# A helical minibinder against a Citrobacter freundii gp53-like domain

The starting design is an 87-residue minibinder that lays helices 1 and 3 across a largely hydrophobic sheet of a gp53-like domain-containing protein from Citrobacter freundii.

Target sequence: GNDIASLTPGNNFFKGKLTAETSLQVGSTCILATDGNLTGSKWGGWLDAFMKDGMSTDGNGLWWDAFSSQLQFRVGDWNIPDAAGGAGTSVTFPKAFKNGCLMVIPVPGNGGAAQQIGSQSYSSSGAVLQKGASDNSPRSGKYLAIGY

Starting binder: MSSSSDDDKEFKKKLKRIFSVLQAMYSQVQKFAASKDKEERKEYKKIIKEYVELLKKMAKGNIQLMLALQVAMVWFNEMIEQAERRN

Predicted starting complex, target first:
């Protein structure tokens, strides 16, 4: 039927399905739109725009900036062709972090999990990776860097 | 001073705190990967599990922090898996 809710200043209860032919609005700025999108000041407007932070590759690897760049990821290759123990390499992130790098996790390639590859230093734009002093083989792999 | 600035400071503090713990866990993952002794690896794996529990508690209720943890764990699990395949 055409029963409607009794609306009061307190709590209001709708027993059945509530259908809004257009949008549903809470206050002046929060809107649930007919396409399922949501506005809100907490994410600076439309939720789908907030969630569509960039992800791409360039010549140095893959980058992802999530949640309006509050959390950023970088993936790339590294290669230490020098066989000498303790040899290292510099890597440049495919895109610099906005504020800084928090952690770099190098992973050696196939068969190399036992090799300890460390990050000697890192900045917003790159890192220095180094193999162990007793590791007398060339090494390569991937890294994950996380920053903000 | 805007509330946006204060919220950003709190998030960044939480992020840095969680990543300090994550780096400590990473050290244990590296020790696990380097060890050839079955009993040592068993103990390191126990310590790693304890760090995972702590990190999950610290990130609970925050989707950005849980994402960072999950992404890092993919890399850590690859290191652990490679070490276990080594025999």
């Amino acid at each position: 039927g055409n029963d409607i809710a009794s609306l009061t200043p307190g709590n209001n209860f709708f027993k059945g399905k509530l259908t809004a032919e257009t949008s549903l609005q809470v206050g002046s700025t929060c809107i649930l739109a007919t396409d399922g999108n949501l506005t809100g000041s907490k994410w600076g407007g439309w939720l789908d725009a907030f969630m569509k932070d960039g992800m791409s590759t360039d010549g140095n690897g893959l980058w992802w900036d999530a949640f309006s760049s509050q959390l950023q990821f970088r993936v790339g290759d590294w290669n230490i062709p020098d066989a000498a123990g303790g040899a290292g390499t510099s890597v440049t992130f495919p895109k610099a972090f906005k504020n800084g790098c928090l952690m770099v996790i190098p992973v050696p390639g196939n068969g190399g999990a036992a090799q300890q590859i460390g990050s000697q230093s890192y900045s917003s734009s790159g890192a220095v990776l180094q193999k162990g002093a007793s590791d007398n083989s060339p090494r390569s792999g991937k890294y994950l860097a996380i920053g903000y | 001073m805007s509330s946006s600035s204060d919220d950003d400071k709190e998030f960044k503090k939480k992020l840095k705190r969680i990543f300090s713990v994550l780096q400590a866990m990473y050290s244990q993952v590296q020790k696990f990967a380097a060890s050839k002794d079955k009993e040592e690896r068993k103990e390191y794996k126990k310590i790693i599990k304890e760090y995972v529990e702590l990190l999950k508690k610290m990130a609970k209720g925050n989707i950005q922090l849980m994402l960072a943890l999950q992404v890092a764990m993919v890399w850590f699990n690859e290191m652990i898996e490679q070490a276990e395949r080594r025999n």

Helix 1 runs from target Gln70 and Tyr148, past Leu102 and Met103, to Gln116. Helix 3 runs from target Phe67 over Phe73, Leu144 and Val107 to Ala113.

The effect of each change is inferred from a modelled complex, so structures and outcomes alike are computed, not measured. All changes are in the binder, and each mutant is built on and compared with the baseline, the best design up to that point.

## Both helices on the target sheet

In the mutant combining aspartate 8 to leucine, lysine 16 to arginine and alanine 72 to methionine, predicted binding is far weaker than in the baseline. No reliable complex emerges. Binder Asp8 has no steady partner, Lys16 hydrogen-bonds to target Tyr148, and Ala72 grazes target Ile105, Leu144 and Ile146. Methionine may crowd that space, but its effect is not isolated.

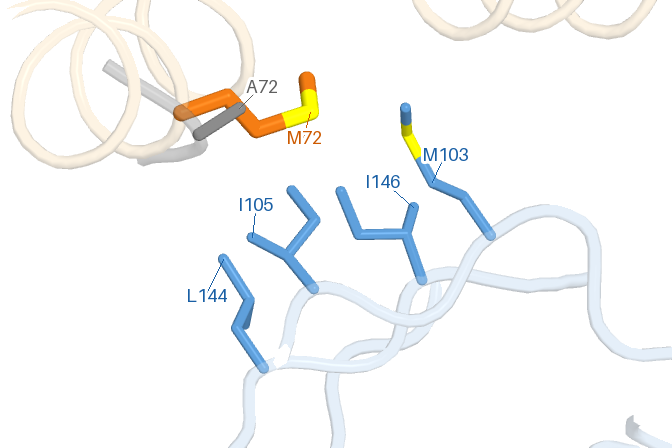
Alanine 72 to methionine near target Ile105, Leu144 and Ile146, with the old side chain gray, the new one orange and target residues blue. The close-ups each come from a single predicted structure, whose polar contacts are dashed; the text counts only contacts that most of the models share.

With tryptophan 75 to isoleucine, modelled binding comes out weaker, and the binder's placement is uncertain. The tryptophan covers target Val75, Ile105, Val107, Tyr143 and Leu144, a patch probably too broad for a short, branched side chain.

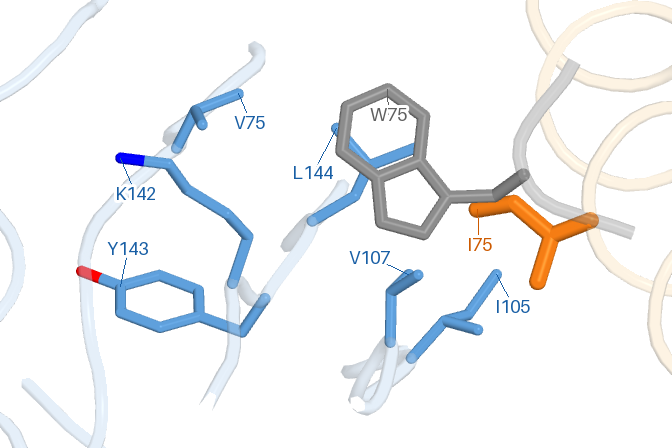
Tryptophan 75 to isoleucine beside target Val75, Val107, Tyr143 and Leu144.

Per the model, changing lysine 16 to asparagine, alanine 68 to isoleucine and glutamine 82 to isoleucine probably impairs recognition severely. The original residues meet target Tyr148, Leu71 and Ala113, respectively. Asparagine may fall short of the tyrosine, or isoleucine may overfill the alanine's space, but without a dependable structure the cause stays open.

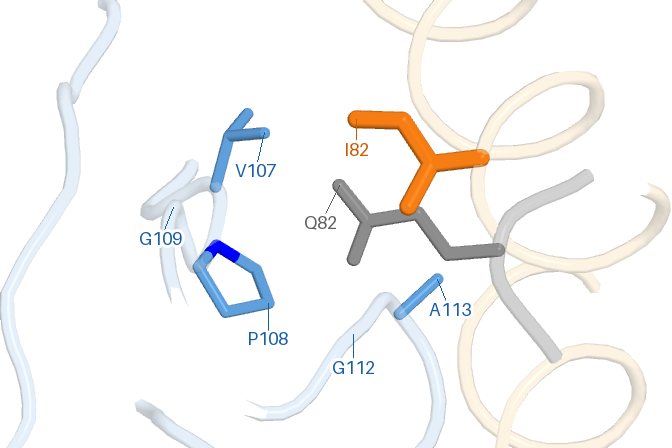
Glutamine 82 to isoleucine near target Pro108, Gly112 and Ala113.

In the glutamine 23 to methionine and valine 71 to leucine mutant, the predicted association is much weaker, with no settled arrangement. Binder Gln23 hydrogen-bonds to target Tyr122 and the Leu102 backbone, which methionine cannot do comparably. Leucine may also fit poorly where binder Val71 meets target Phe73 and Leu144.

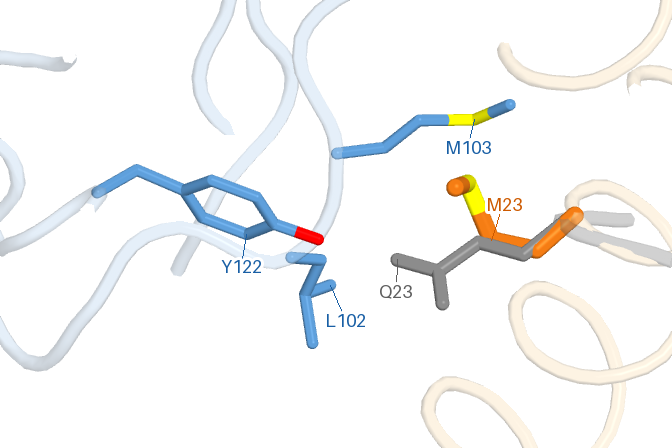
Glutamine 23 to methionine beside target Leu102, Met103 and Tyr122.

## Helix 1 and its neighbours around target Met103

With phenylalanine 19 to valine, computed binding comes out stronger, and this mutant becomes the baseline. Valine keeps the ring's contacts with target Leu102 and Met103 but gives up Ile146. Binder Asp8 gains a hydrogen bond to target Gln70, Leu15 shifts from target Tyr148 to Leu71, and Ala34 leaves target Gln116. The smaller side chain may let the helix seat more comfortably.

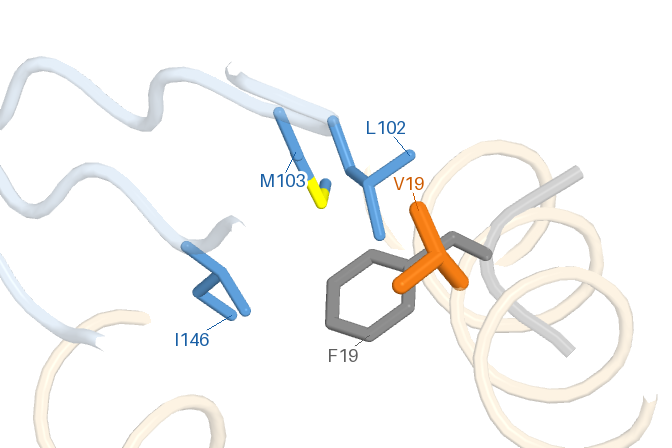
Phenylalanine 19 to valine beside target Leu102, Met103 and Ile146.

Per the model, serine 2 to glycine with tyrosine 26 to glutamine probably enhances recognition, and both are carried forward. Position 2 has no lasting target contact either way. Position 26 trades packing against target Met103 and Ile105 for a hydrogen bond to the Val104 backbone. Binder Ala34 regains target Gln116, while Ile63 and Gln64 lose some packing. The new bond is a plausible, though unisolated, source of the gain.

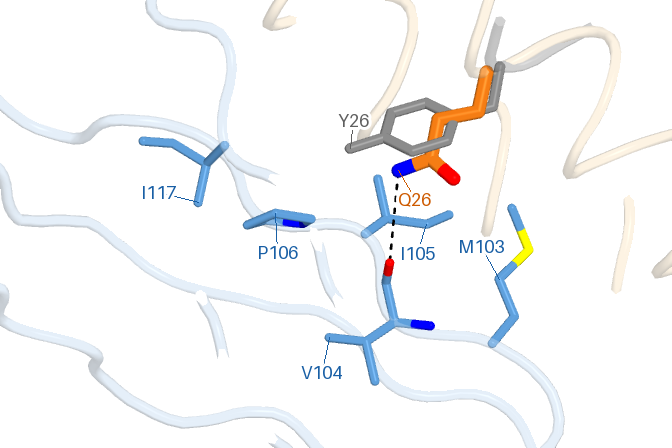
Tyrosine 26 to glutamine beside target Met103, Val104 and Ile105.

In the leucine 22 to tyrosine and valine 71 to isoleucine mutant, predicted binding is far weaker and no credible complex forms. Both changes enlarge side chains already in contact, Leu22 with target Met103 and Val71 with target Phe73 and Leu144. Crowding at either site could be responsible.

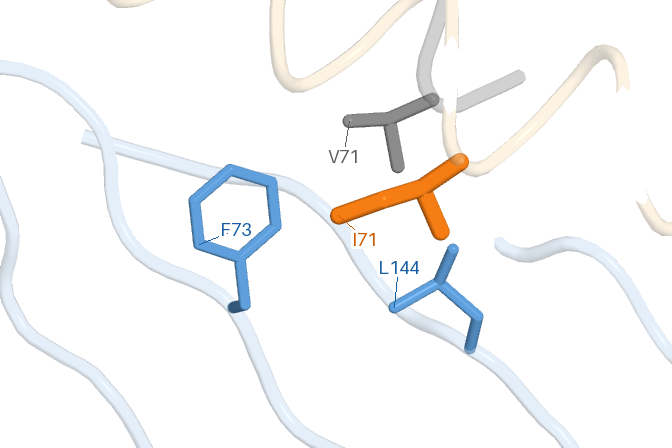
Valine 71 to isoleucine beside target Phe73 and Leu144.

With phenylalanine 11 to tyrosine, glutamine 23 to arginine and alanine 72 to methionine, modelled binding comes out much weaker, leaving the placement unresolved. Tyrosine adds a hydroxyl near target Gln70, arginine brings length and charge to the site that bonds the target Leu102 backbone, and methionine again adds bulk near target Leu144. Their effects cannot be separated.

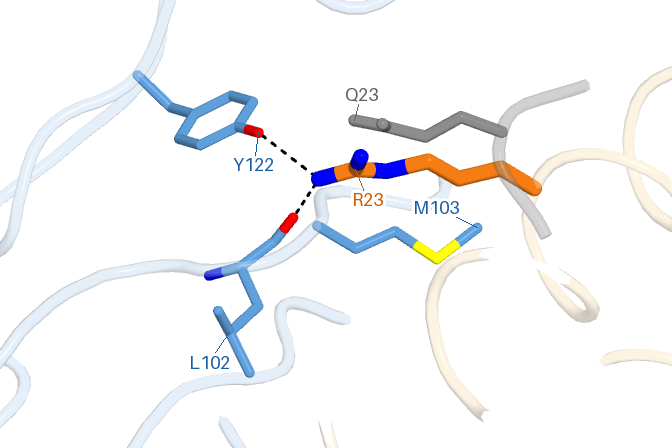
Glutamine 23 to arginine beside target Leu102, Met103 and Tyr122.

## The Gln115 loop and the interface rim

Per the model, alanine 33 to asparagine with alanine 34 to valine probably improves recognition, and both join the baseline. Binder Ala33 only brushes target Ala114, whereas asparagine hydrogen-bonds to the Gln115 backbone. Valine extends position 34's packing from target Gln116 to Ala114 and Gln115. Together they appear to engage a loop that the alanines hardly reach.

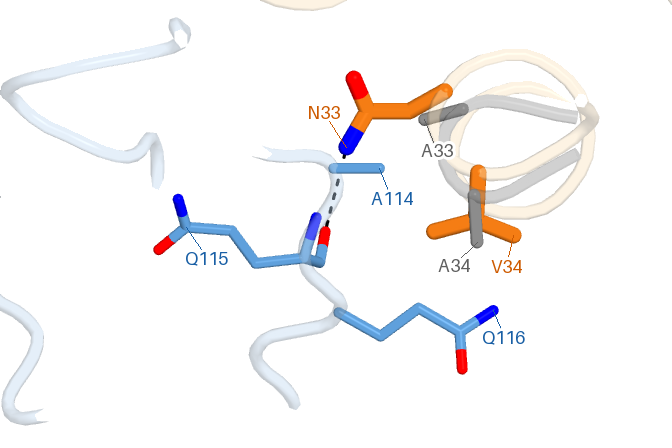
Alanine 33 to asparagine and alanine 34 to valine beside target Ala114, Gln115 and Gln116.

In the serine 3 to asparagine and lysine 12 to leucine mutant, predicted binding is about as strong as in the baseline, which is retained. Position 3 stays clear of the target. Leucine rests on target Tyr148 as the lysine does, suggesting that charge is dispensable here, although binder Lys16 loses its packing on that ring.

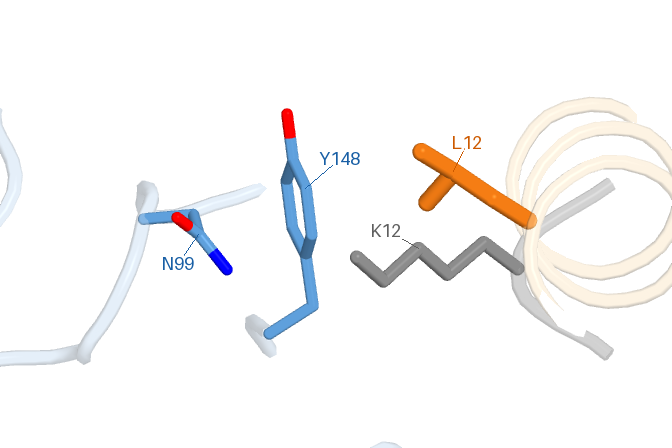
Lysine 12 to leucine near target Asn99 and Tyr148.

With glutamine 30 to alanine, computed binding comes out far weaker. The glutamine hydrogen-bonds to the target Ile117 backbone, while alanine makes no steady contact. Binder Val34 also loses target Gln115, Gln82 loses target Gly111, and Arg86 moves its backbone bond from target Gly111 to Ala113. Gln30 therefore seems to anchor this end of the interface.

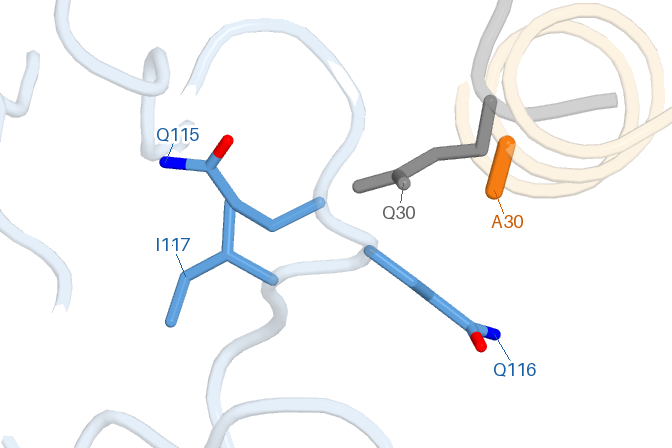
Glutamine 30 to alanine beside target Gln115, Gln116 and Ile117.

Per the model, isoleucine 63 to proline with tryptophan 75 to phenylalanine probably leaves recognition intact, and neither is adopted here. Proline gives up contact with target Phe67. Phenylalanine retains the tryptophan's partners, including target Val107, Tyr143 and Leu144, so a smaller ring appears sufficient.

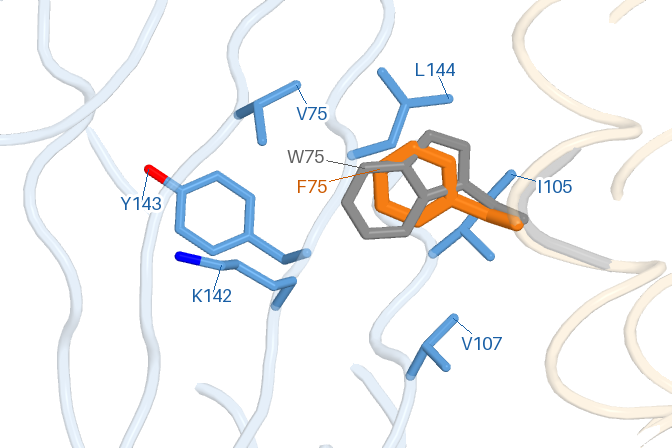
Tryptophan 75 to phenylalanine beside target Val107, Lys142, Tyr143 and Leu144.

In the aspartate 8 to arginine and glutamine 64 to arginine mutant, the predicted association is far weaker. Binder Arg8 touches target Gln70 without the aspartate's hydrogen bond, while Arg64 preserves the contacts with target Phe67 and Gln70. Farther away, binder Gln26 and Arg86 lose their bonds to the target Val104 and Gly111 backbones. Neighbouring positive charges might shift the binder, but the local contacts do not explain so large a loss.

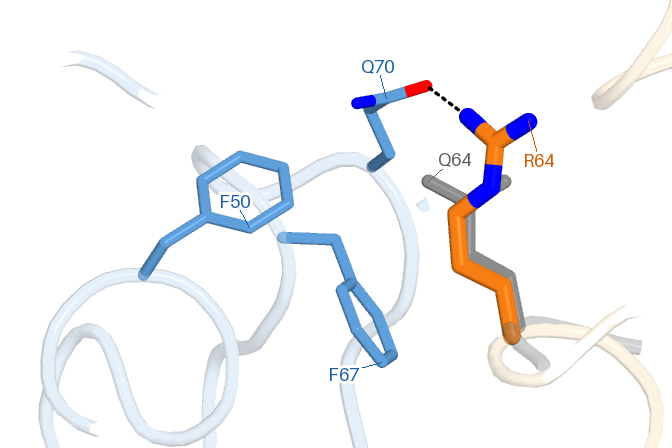
Glutamine 64 to arginine near target Phe50, Phe67 and Gln70.

## Helix 3 and its flanks

With glutamine 64 to arginine, tryptophan 75 to phenylalanine and methionine 79 to isoleucine, modelled binding comes out stronger, and all three enter the baseline. Binder Arg64 keeps target Phe67 and Gln70, Phe75 keeps its patch apart from target Lys142, and Ile79 still meets target Val107. Binder Phe11 gains target Leu71. These modest differences single out no change, but Arg64 is evidently tolerated in this combination.

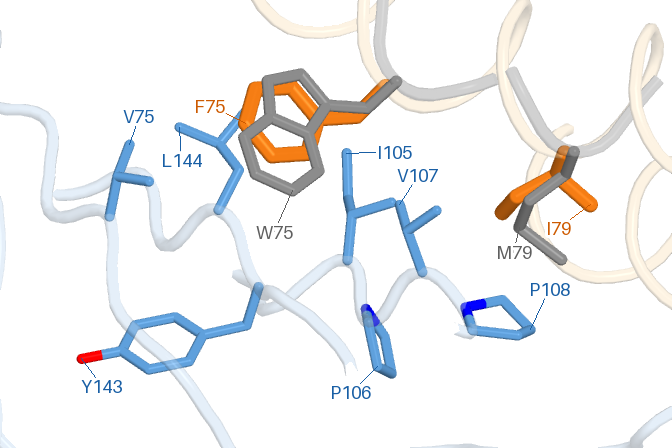
Tryptophan 75 to phenylalanine and methionine 79 to isoleucine beside target Val75, Val107, Tyr143 and Leu144.

Per the model, phenylalanine 76 to leucine probably leaves recognition much as it is, and the baseline stands. Both residues lie against target Ile105, suggesting that this site needs no ring. Binder Gln23 loses its bond to target Tyr122 at little apparent cost.

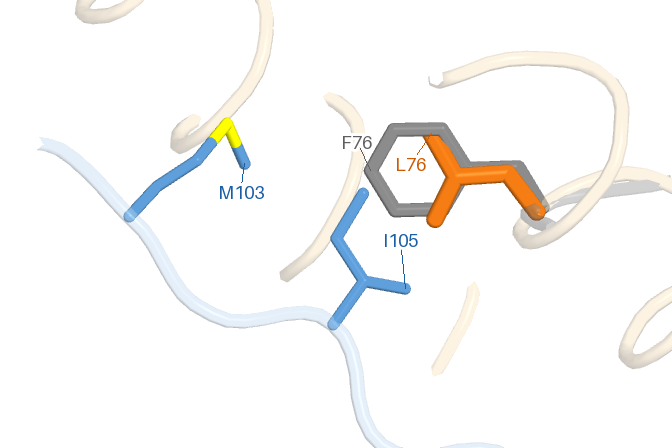
Phenylalanine 76 to leucine near target Met103 and Ile105.

In the aspartate 8 to tyrosine and leucine 67 to serine mutant, predicted binding roughly matches the baseline, which is kept. Serine retains target Phe67 but surrenders Trp64, Leu71 and Phe73. Binder Phe11 also loses target Leu71, and Gln23 its bond to target Tyr122. New packing may compensate, with Tyr8 against target Gln70 and binder Val71 against target Trp64.

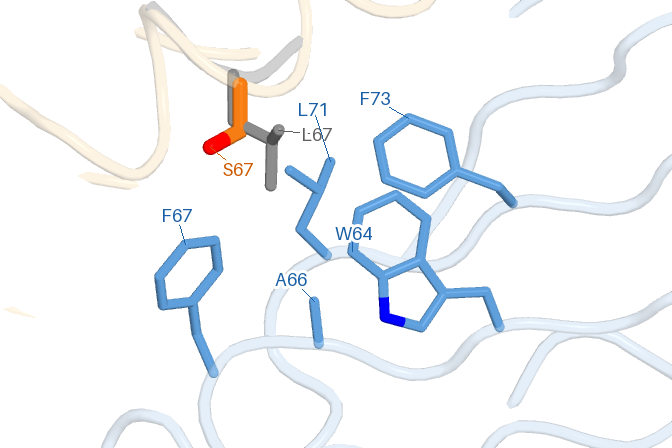
Leucine 67 to serine beside target Trp64, Phe67, Leu71 and Phe73.

With phenylalanine 75 to tryptophan and isoleucine 79 to tyrosine, computed binding comes out weaker. Tryptophan regains target Lys142, and tyrosine adds target Pro108 and a bond to the Gln115 backbone. However, binder Gln82 and Arg86 lose their hold on target Gly111. Two bulky rings a helical turn apart may push the helix end away from that loop.

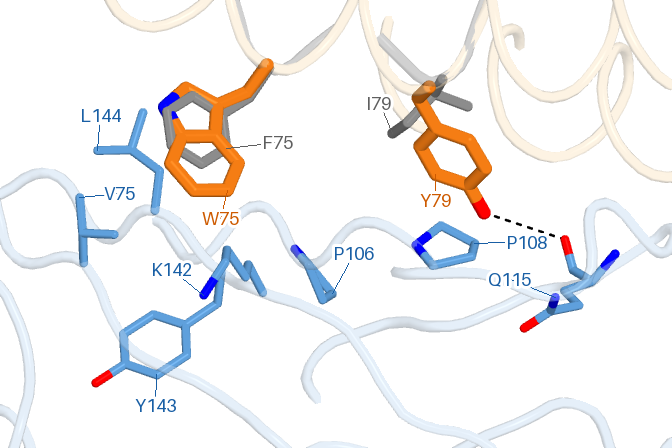
Phenylalanine 75 to tryptophan and isoleucine 79 to tyrosine near target Pro108, Gln115, Lys142 and Tyr143.

Per the model, lysine 12 to asparagine with phenylalanine 75 to valine probably impairs recognition. Asparagine still meets target Tyr148. Valine keeps target Leu144 and picks up Ile105, but abandons Val75, Val107 and Tyr143. Binder Phe11 and Glu78 also lose packing. Given the earlier isoleucine result, the missing ring is the likelier cause.

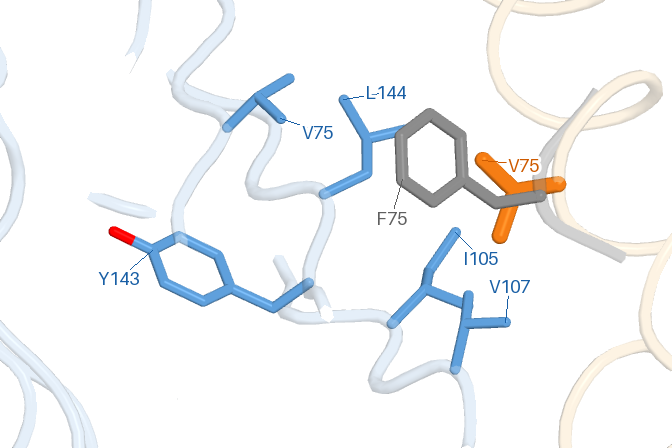
Phenylalanine 75 to valine beside target Ile105, Val107, Tyr143 and Leu144.

In the mutant combining aspartate 7 to glutamate, alanine 72 to glutamate and arginine 86 to lysine, predicted binding is far weaker, with no trustworthy structure. In the baseline, Asp7 hydrogen-bonds to target Gln70, and Arg86 bonds to the target Gly111 backbone while lying along Gly112 to Ala114. Those changes conserve charge but alter reach. Glutamate 72 would place a charge among hydrophobic target residues, a plausible but unproven cause.

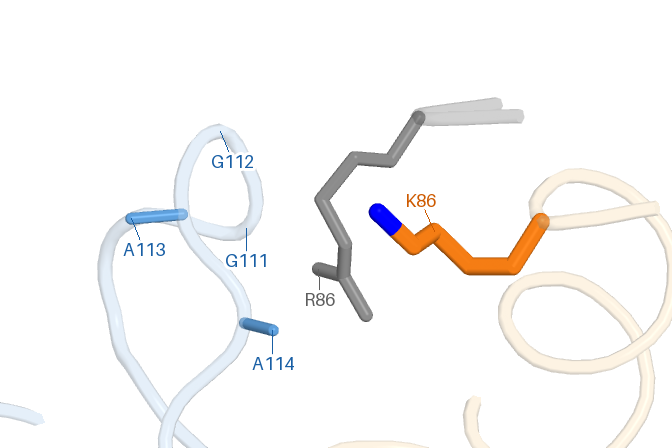
Arginine 86 to lysine, with the mutant laid onto the earlier design's pose, beside target Gly111, Gly112, Ala113 and Ala114.

## The whole interface

The best design carries Gly2, Val19, Gln26, Asn33, Val34, Arg64, Phe75 and Ile79. It is predicted to bind far better than the starting design, with a confidently modelled interface.

Final binder: MGSSSDDDKEFKKKLKRIVSVLQAMQSQVQKFNVSKDKEERKEYKKIIKEYVELLKKMAKGNIRLMLALQVAMVFFNEIIEQAERRN

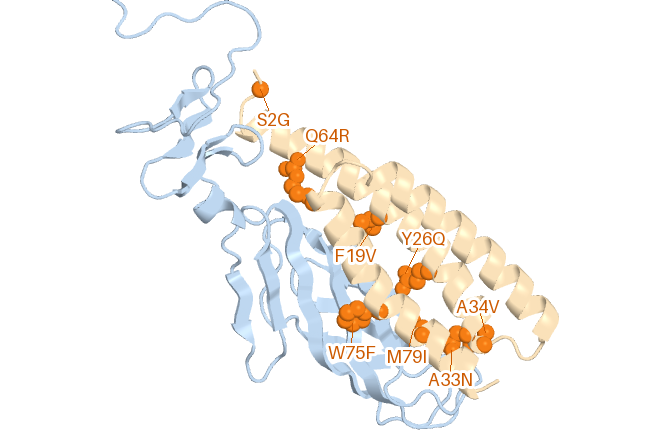
The final complex, with the target pale blue, the binder pale orange and side chains that differ from the start as orange spheres.

The predictions favor a closely fitted hydrophobic centre. On the binder, this means a compact valine at 19 against target Leu102 and Met103, and an aromatic ring at 75 over target Val107, Tyr143 and Leu144. Leucine or phenylalanine serves at 76, and positions 12, 63 and 67 appear tolerant in the combinations tried.

Around that centre, they favor polar side chains that reach the target's backbone. Binder Gln30 has the clearest support, and is accompanied by Gln23, Gln26, Asn33 and Arg86, with Val34 packed against the target's Gln115 loop.

The predictions disfavor shortening binder Gln30 to alanine or placing a short, branched residue at 75. Enlarging Val71 or Ala72, replacing Lys16 or Gln23, and pairing arginines at 8 and 64 or tryptophan 75 with tyrosine 79 also look risky, although that evidence comes only from combined changes.